# A nanobody against a bacterial universal stress protein

Let me begin with a tyrosine. It sat between a lysine and another tyrosine, in a loop of our target, a bacterial universal stress protein. Further loops, short strands and helical surfaces completed the site.

The target sequence: MTDYYKNILVPVDGSEQSYKAVDEAIRIARLNHAKLHVLTVKDINKYYGAVHKGIVETPGLDQLAQDILANSKDIIREQVEYETYEIAGKPKLRIVNFAEEEDKNIDLIVIGATGTDMFDRLLVGSTTNYVINHAPCNVIVIKK

The starting binder, a nanobody: EVQLVESGGGLVQAGGSLRLSCVASGITIKDALIAWYRQPPGNERDWVATILYIVRSYADSVKGRFTVSRDNAKNTLYLQMNSLEPEDTATYYCWDQDRNIWGQGTLVTVSS

I numbered each chain sequentially, without an antibody scheme. Every structure, and every verdict on whether a mutation altered binding, came from computation rather than measurement.

That tyrosine was the target's Tyr47, and at the start it lay against Trp95 and Gln97 of the binder's CDR3. CDR2 covered the target's Gly14 loop and the helix carrying Leu64 and Asp67, while the binder's framework Trp47 rested on the beginning of that helix.

## 1. Histidine in place of Leu52

What histidine in place of Leu52 produced was tighter predicted binding. Either side chain at this CDR2 position leaned on the target's Leu64. Elsewhere, the binder's Asp98 gained a salt bridge to the target's Lys46, and the binder's Tyr53 stopped packing against the target's Gly115 and Thr116. Perhaps the flat, polar ring let the binder settle differently. This mutant became the working design.

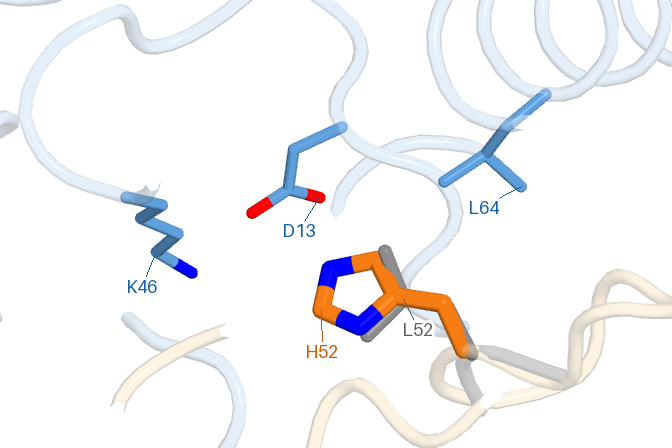
Histidine (orange) in place of Leu52 (gray), with the target's Asp13, Lys46 and Leu64 in blue. Dashes in these pictures mark polar contacts in a single prediction; the text counts only contacts that most of the models share.

## 2. Leucine in place of Tyr53

With leucine in place of Tyr53, the computed strength of binding shrank sharply. The CDR2 tyrosine had lain along the target's Asp13, Gly14 and Ser15, whereas leucine no longer reached Asp13. A broad ring probably covered the exposed backbone around a glycine better than a short, branched chain could. Tyrosine stayed.

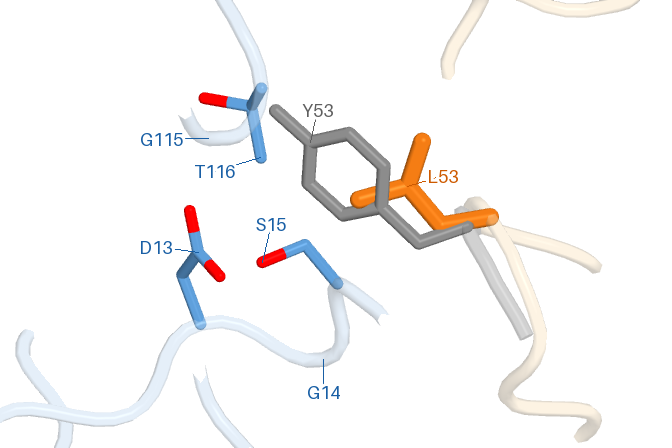
Leucine in place of Tyr53, beside the target's Asp13, Gly14 and Ser15.

## 3. Phenylalanine in place of Val55, arginine in place of Asn100

If I had to sum up the prediction for phenylalanine in place of Val55 with arginine in place of Asn100, it'd be "much worse." Val55, in CDR2, had nestled among the target's Gly14, Tyr19, Leu64, Asp67 and Ile68, and Asn100, in CDR3, had touched the target's Tyr48. The mutant could not be placed reliably and was dropped. I suspected that phenylalanine overfilled valine's hollow, but arginine could also have been responsible.

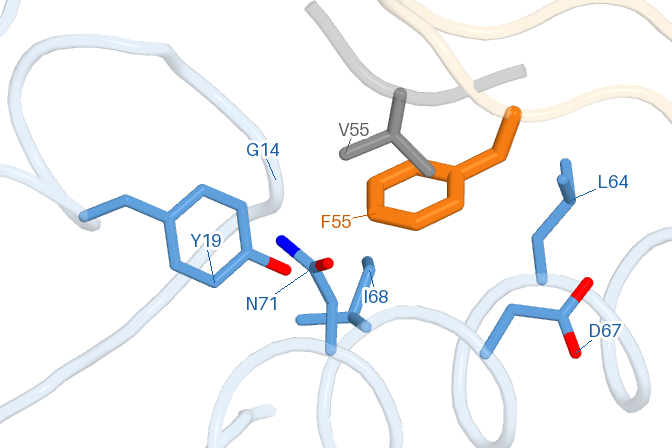
Phenylalanine in place of Val55, among the target's Gly14, Tyr19, Leu64, Asp67 and Ile68.

## 4. Glycine in place of Ser57

The binder bearing glycine in place of Ser57 was predicted to engage the target far less tightly than the working design. This CDR2 serine had rested against the target's Gln63 and hydrogen-bonded to its Asp67. With glycine, no trustworthy complex emerged, plausibly because the hydroxyl was gone and the backbone was looser. Serine was retained.

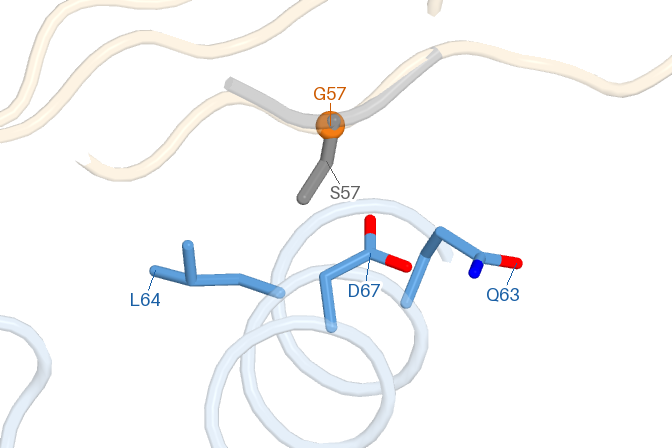
Glycine in place of Ser57, laid onto the earlier design's pose, with the target's Gln63, Leu64 and Asp67.

## 5. Isoleucine in place of Arg99

What isoleucine in place of Arg99 produced was essentially unaltered binding in the model. Neither residue at this CDR3 position kept in touch with the target, which probably explained why losing a charge mattered so little. The mutation was not carried forward.

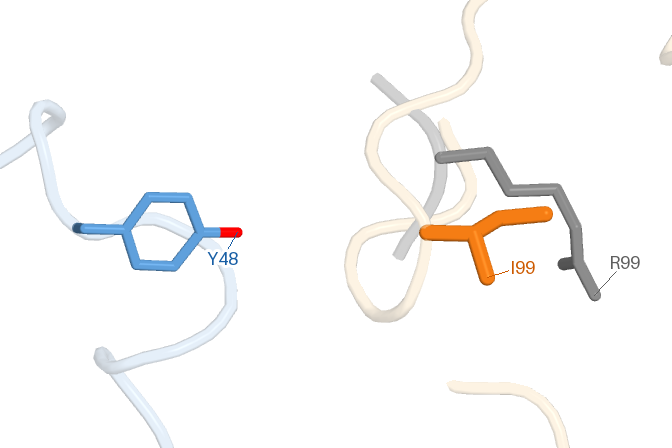
Isoleucine in place of Arg99, with the target's Tyr48.

## 6. Tyrosine in place of Ser57

For the mutant with tyrosine in place of Ser57, predicted binding strength fell steeply. Serine had fitted against the target's Gln63 and Asp67, but this mutant found no convincing position and was set aside. Tyrosine offered a hydroxyl too, though at the end of a long ring, so I inferred that reach and bulk mattered beside this helix.

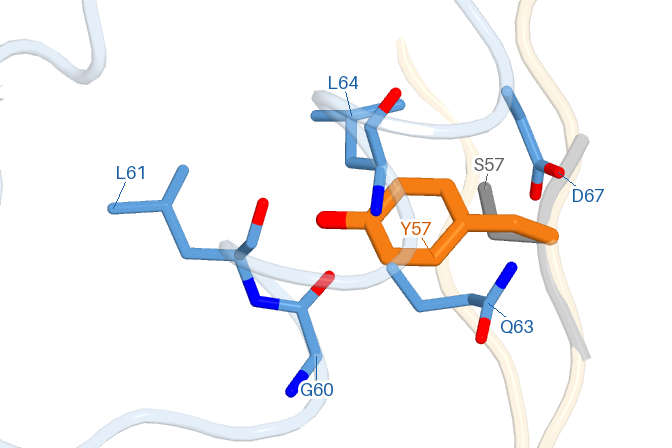
Tyrosine in place of Ser57, superimposed on the earlier design's pose, near the target's Gly60, Gln63 and Asp67.

## 7. Serine in place of Lys30

In a word, the prediction for serine in place of Lys30 was "neutral." The CDR1 lysine had formed a salt bridge with the target's Asp117. Serine made no lasting contact, while the binder's Trp95 picked up the target's Ala50. The bridge may have been worth little, as often happens when water competes for the charges. The working design kept its lysine.

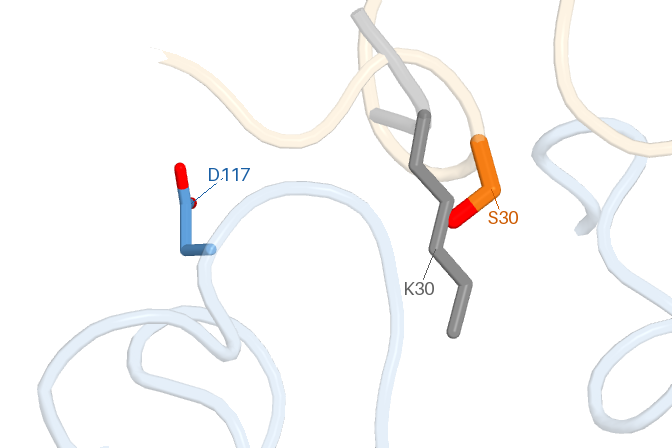
Serine in place of Lys30, with the target's Asp117.

## 8. Methionine in place of Ile34

The binder bearing methionine in place of Ile34 was predicted to hold the target more tightly than the working design. Neither residue at this CDR1 position made a persistent target contact. Elsewhere, the binder's Tyr37 and Trp102 reached the target's Ile55, and the binder's Gln97 hydrogen-bonded to the target's backbone at Lys46. The effect seemed indirect, and the contacts did not reveal how it arose. Methionine joined the working design.

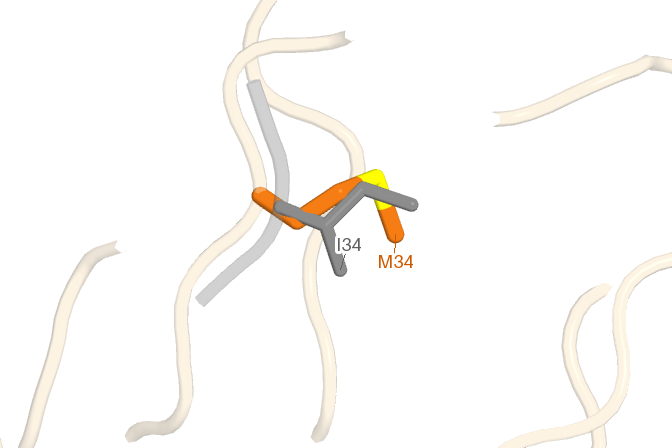
Methionine in place of Ile34, with no target residue near enough to draw.

## 9. Glutamine in place of Leu33, tyrosine in place of Gln97

What glutamine in place of Leu33 and tyrosine in place of Gln97 produced was about the same computed binding. In CDR1, leucine had grazed the target's Lys46, Leu61 and Leu64, and glutamine settled against Leu64. In CDR3, Gln97 had touched the target's Leu61 and bonded to its Lys46 backbone. Tyrosine instead hydrogen-bonded to the target's Asp43 backbone and lay against its Lys46 and Tyr47. Gains and losses may have cancelled, and neither mutation was kept.

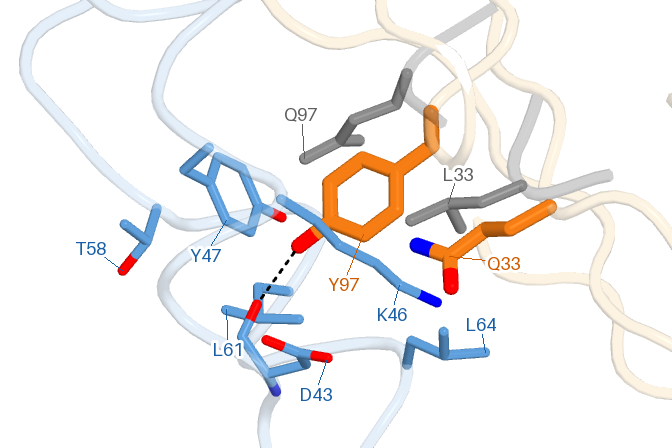
Tyrosine in place of Gln97 and glutamine in place of Leu33, with the target's Asp43, Lys46, Tyr47 and Leu64.

## 10. Glutamate in place of Arg56, glutamine in place of Ser57

With glutamate in place of Arg56 and glutamine in place of Ser57, the expected strength of binding shrank greatly. In CDR2, arginine had brushed the target's Asp67, serine's hydrogen-bond partner. The mutant had no dependable binding geometry and was discarded. Glutamate may have repelled that aspartate, or glutamine may have crowded the helix, but I could not separate the two.

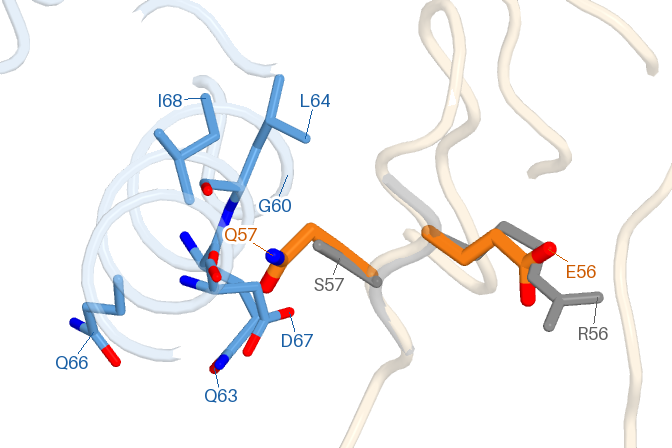
Glutamine in place of Ser57 and glutamate in place of Arg56, laid onto the earlier design's pose, near the target's Gln63 and Asp67.

## 11. Proline in place of Leu33, threonine in place of Asp98

If I had to sum up the prediction for proline in place of Leu33 with threonine in place of Asp98, it'd be "better." Where leucine had only skimmed the surface, proline sat against the target's Tyr47 and Leu61. In CDR3, threonine gave up aspartate's salt bridge to the target's Lys46 and also met its Tyr47.

In the binder's framework, Tyr37 reached the target's Ala50, and Glu44 touched the target's His52 and hydrogen-bonded to its Lys53 backbone. The contacts gained with Met34 disappeared. Nonpolar carbon around the target's tyrosine plausibly helped, though neither mutation could claim the credit alone. Both entered the working design.

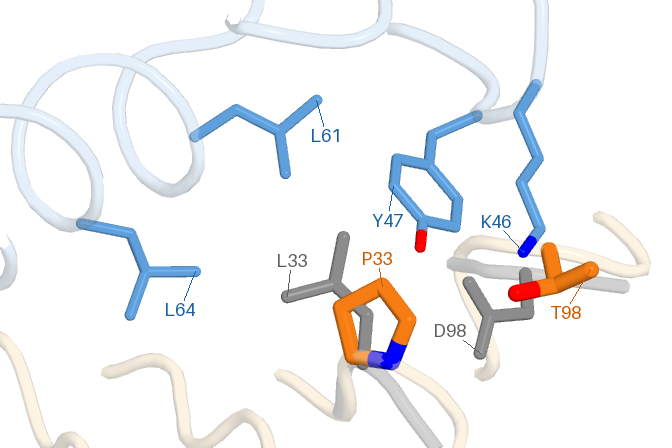
Proline in place of Leu33 and threonine in place of Asp98, with the target's Lys46, Tyr47, Leu61 and Leu64.

## 12. Isoleucine in place of Gln97

The binder bearing isoleucine in place of Gln97 was modelled as gripping far less tightly than the working design. By now, glutamine touched the target's Tyr48 and Leu61, and hydrogen-bonded to the Tyr48 backbone through its side chain and main chain. Isoleucine merely lay against the target's Lys46 and Tyr47. The binder shifted, parting its Pro33 from the target's Tyr47 and bringing its Arg45 near the target's like-charged Lys53.

Glutamine, and the tyrosine tried earlier, could offer a side-chain hydrogen bond. Isoleucine could not, which likely contributed to the loss. Glutamine stayed.

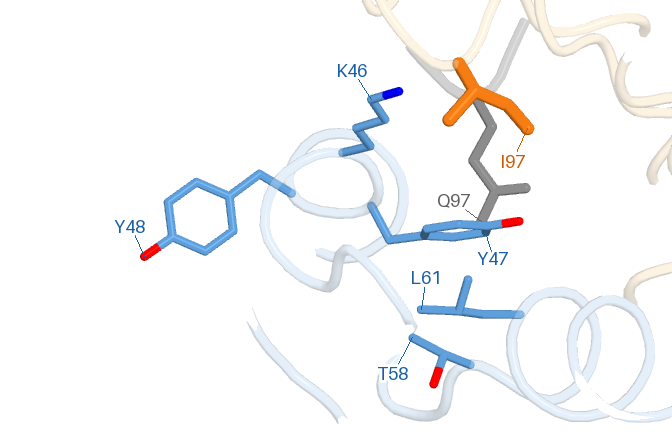
Isoleucine in place of Gln97, with the target's Lys46, Tyr47, Tyr48 and Leu61.

## 13. Arginine in place of Tyr53, aspartate in place of Thr98

What arginine in place of Tyr53 and aspartate in place of Thr98 produced was much weaker predicted binding. Arginine still touched the target's Gly14 and Ser15 and formed a salt bridge with its Asp13. Aspartate left the target's Tyr47 to pair with its Lys46 again. But the binder moved, losing packing against the target's Tyr47, Ala50 and His52. Charge pairs apparently could not make up for the lost fit, and neither mutation was adopted.

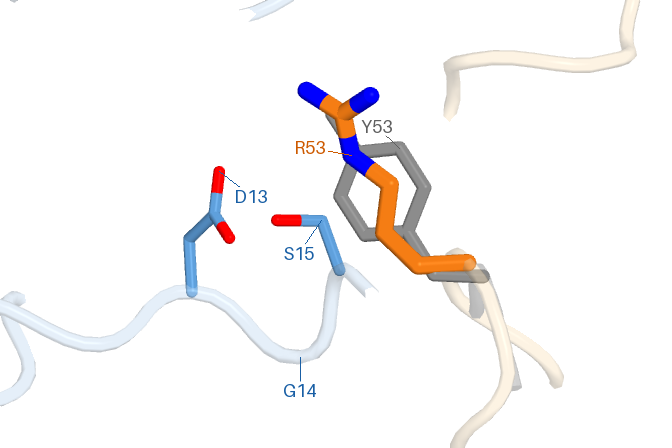
Arginine in place of Tyr53, beside the target's Asp13, Gly14 and Ser15.

## 14. Methionine in place of Tyr53, phenylalanine in place of Ile54

For the mutant with methionine in place of Tyr53 and phenylalanine in place of Ile54, computed binding strength dropped heavily. Tyrosine had covered the target's Gly14 loop, and its CDR2 neighbour had met the target's Glu16 and Tyr19. No credible complex remained, so the working design stood. Losing the tyrosine ring again was a plausible cause, though phenylalanine's bulk may have contributed.

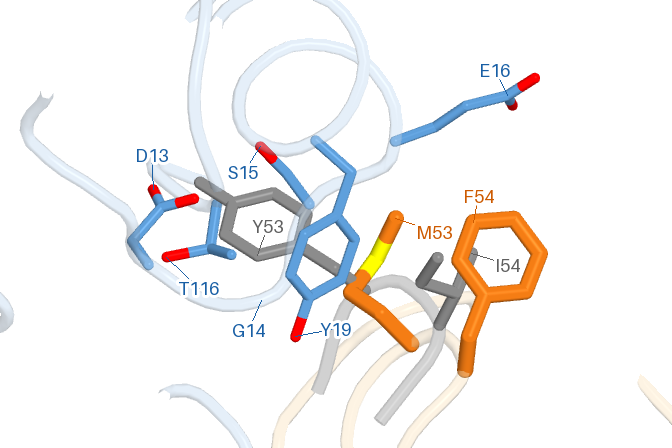
Methionine in place of Tyr53 and phenylalanine in place of Ile54, with the target's Gly14, Ser15, Glu16 and Tyr19.

## 15. Leucine in place of Ile54

My word for the predicted effect of leucine in place of Ile54 was "neutral." Leucine kept contact with the target's Glu16, lost its Tyr19, and made a main-chain hydrogen bond to its Gly14 backbone. That looked like an even trade between similarly sized hydrophobic residues. Isoleucine remained.

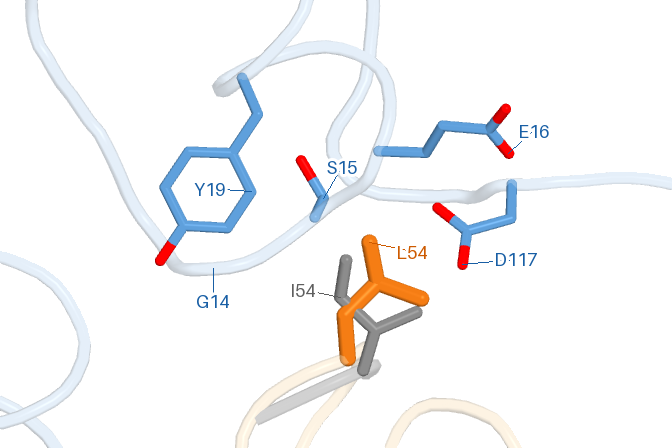
Leucine in place of Ile54, with the target's Gly14, Glu16 and Tyr19.

## 16. Methionine in place of Pro33, isoleucine in place of Thr98

The binder bearing methionine in place of Pro33 and isoleucine in place of Thr98 was expected to engage about as tightly as the working design. Methionine met the target's Tyr47 and Leu61 as proline had, and isoleucine took over threonine's contact with that tyrosine. The binder's His52 gained a hydrogen bond to the same tyrosine, and the binder's Gln97 reached it while leaving the target's Leu61. This patch seemed to accept several nonpolar shapes. Neither mutation was kept.

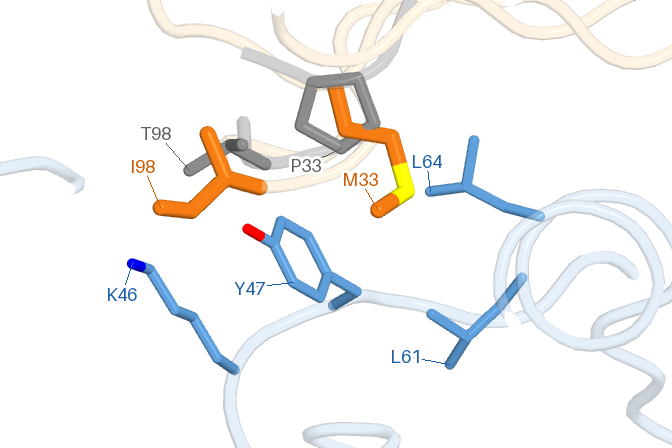
Methionine in place of Pro33 and isoleucine in place of Thr98, with the target's Tyr47 and Leu61.

## What the target wanted

The best design overall was mutant 11, predicted to bind far better than the start. It carried proline in place of Leu33, methionine in place of Ile34, histidine in place of Leu52 and threonine in place of Asp98.

Its sequence: EVQLVESGGGLVQAGGSLRLSCVASGITIKDAPMAWYRQPPGNERDWVATIHYIVRSYADSVKGRFTVSRDNAKNTLYLQMNSLEPEDTATYYCWDQTRNIWGQGTLVTVSS

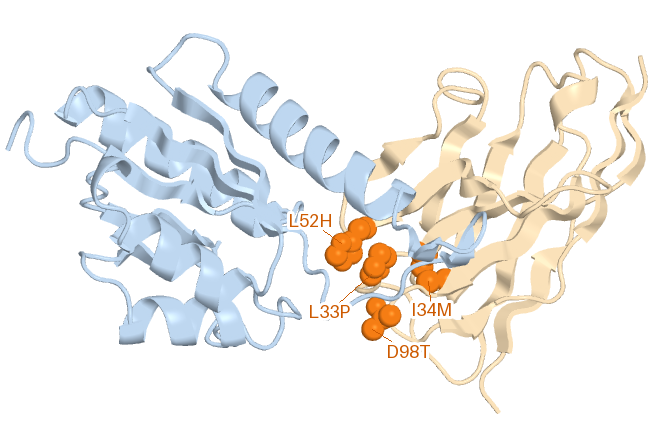
The whole final complex, with the target pale blue, the binder pale orange and side chains that differ from the start as orange spheres.

In the binder's CDR2, the predictions favored histidine at 52, tyrosine at 53 over the target's Gly14 loop, a medium aliphatic residue at 54, and a small hydroxyl at 57 facing the target's Asp67. Compact valine probably suited the hollow at binder position 55.

Around the target's Tyr47 and Tyr48, they favored uncharged packing residues at binder positions 33 and 98, tested together, and a side chain at 97 able to hydrogen-bond to backbone. The binder's Met34 seemed to help indirectly, while its Tyr37, Trp47 and Trp95 supplied packing that was never tested by mutation.

The predictions went against removing or enlarging the binder's Ser57 side chain, replacing its Tyr53, or making position 97 purely hydrophobic. Phenylalanine at 54 or 55 was suspect, though tried only alongside other mutations, and salt bridges appeared a poor bargain when they cost close packing.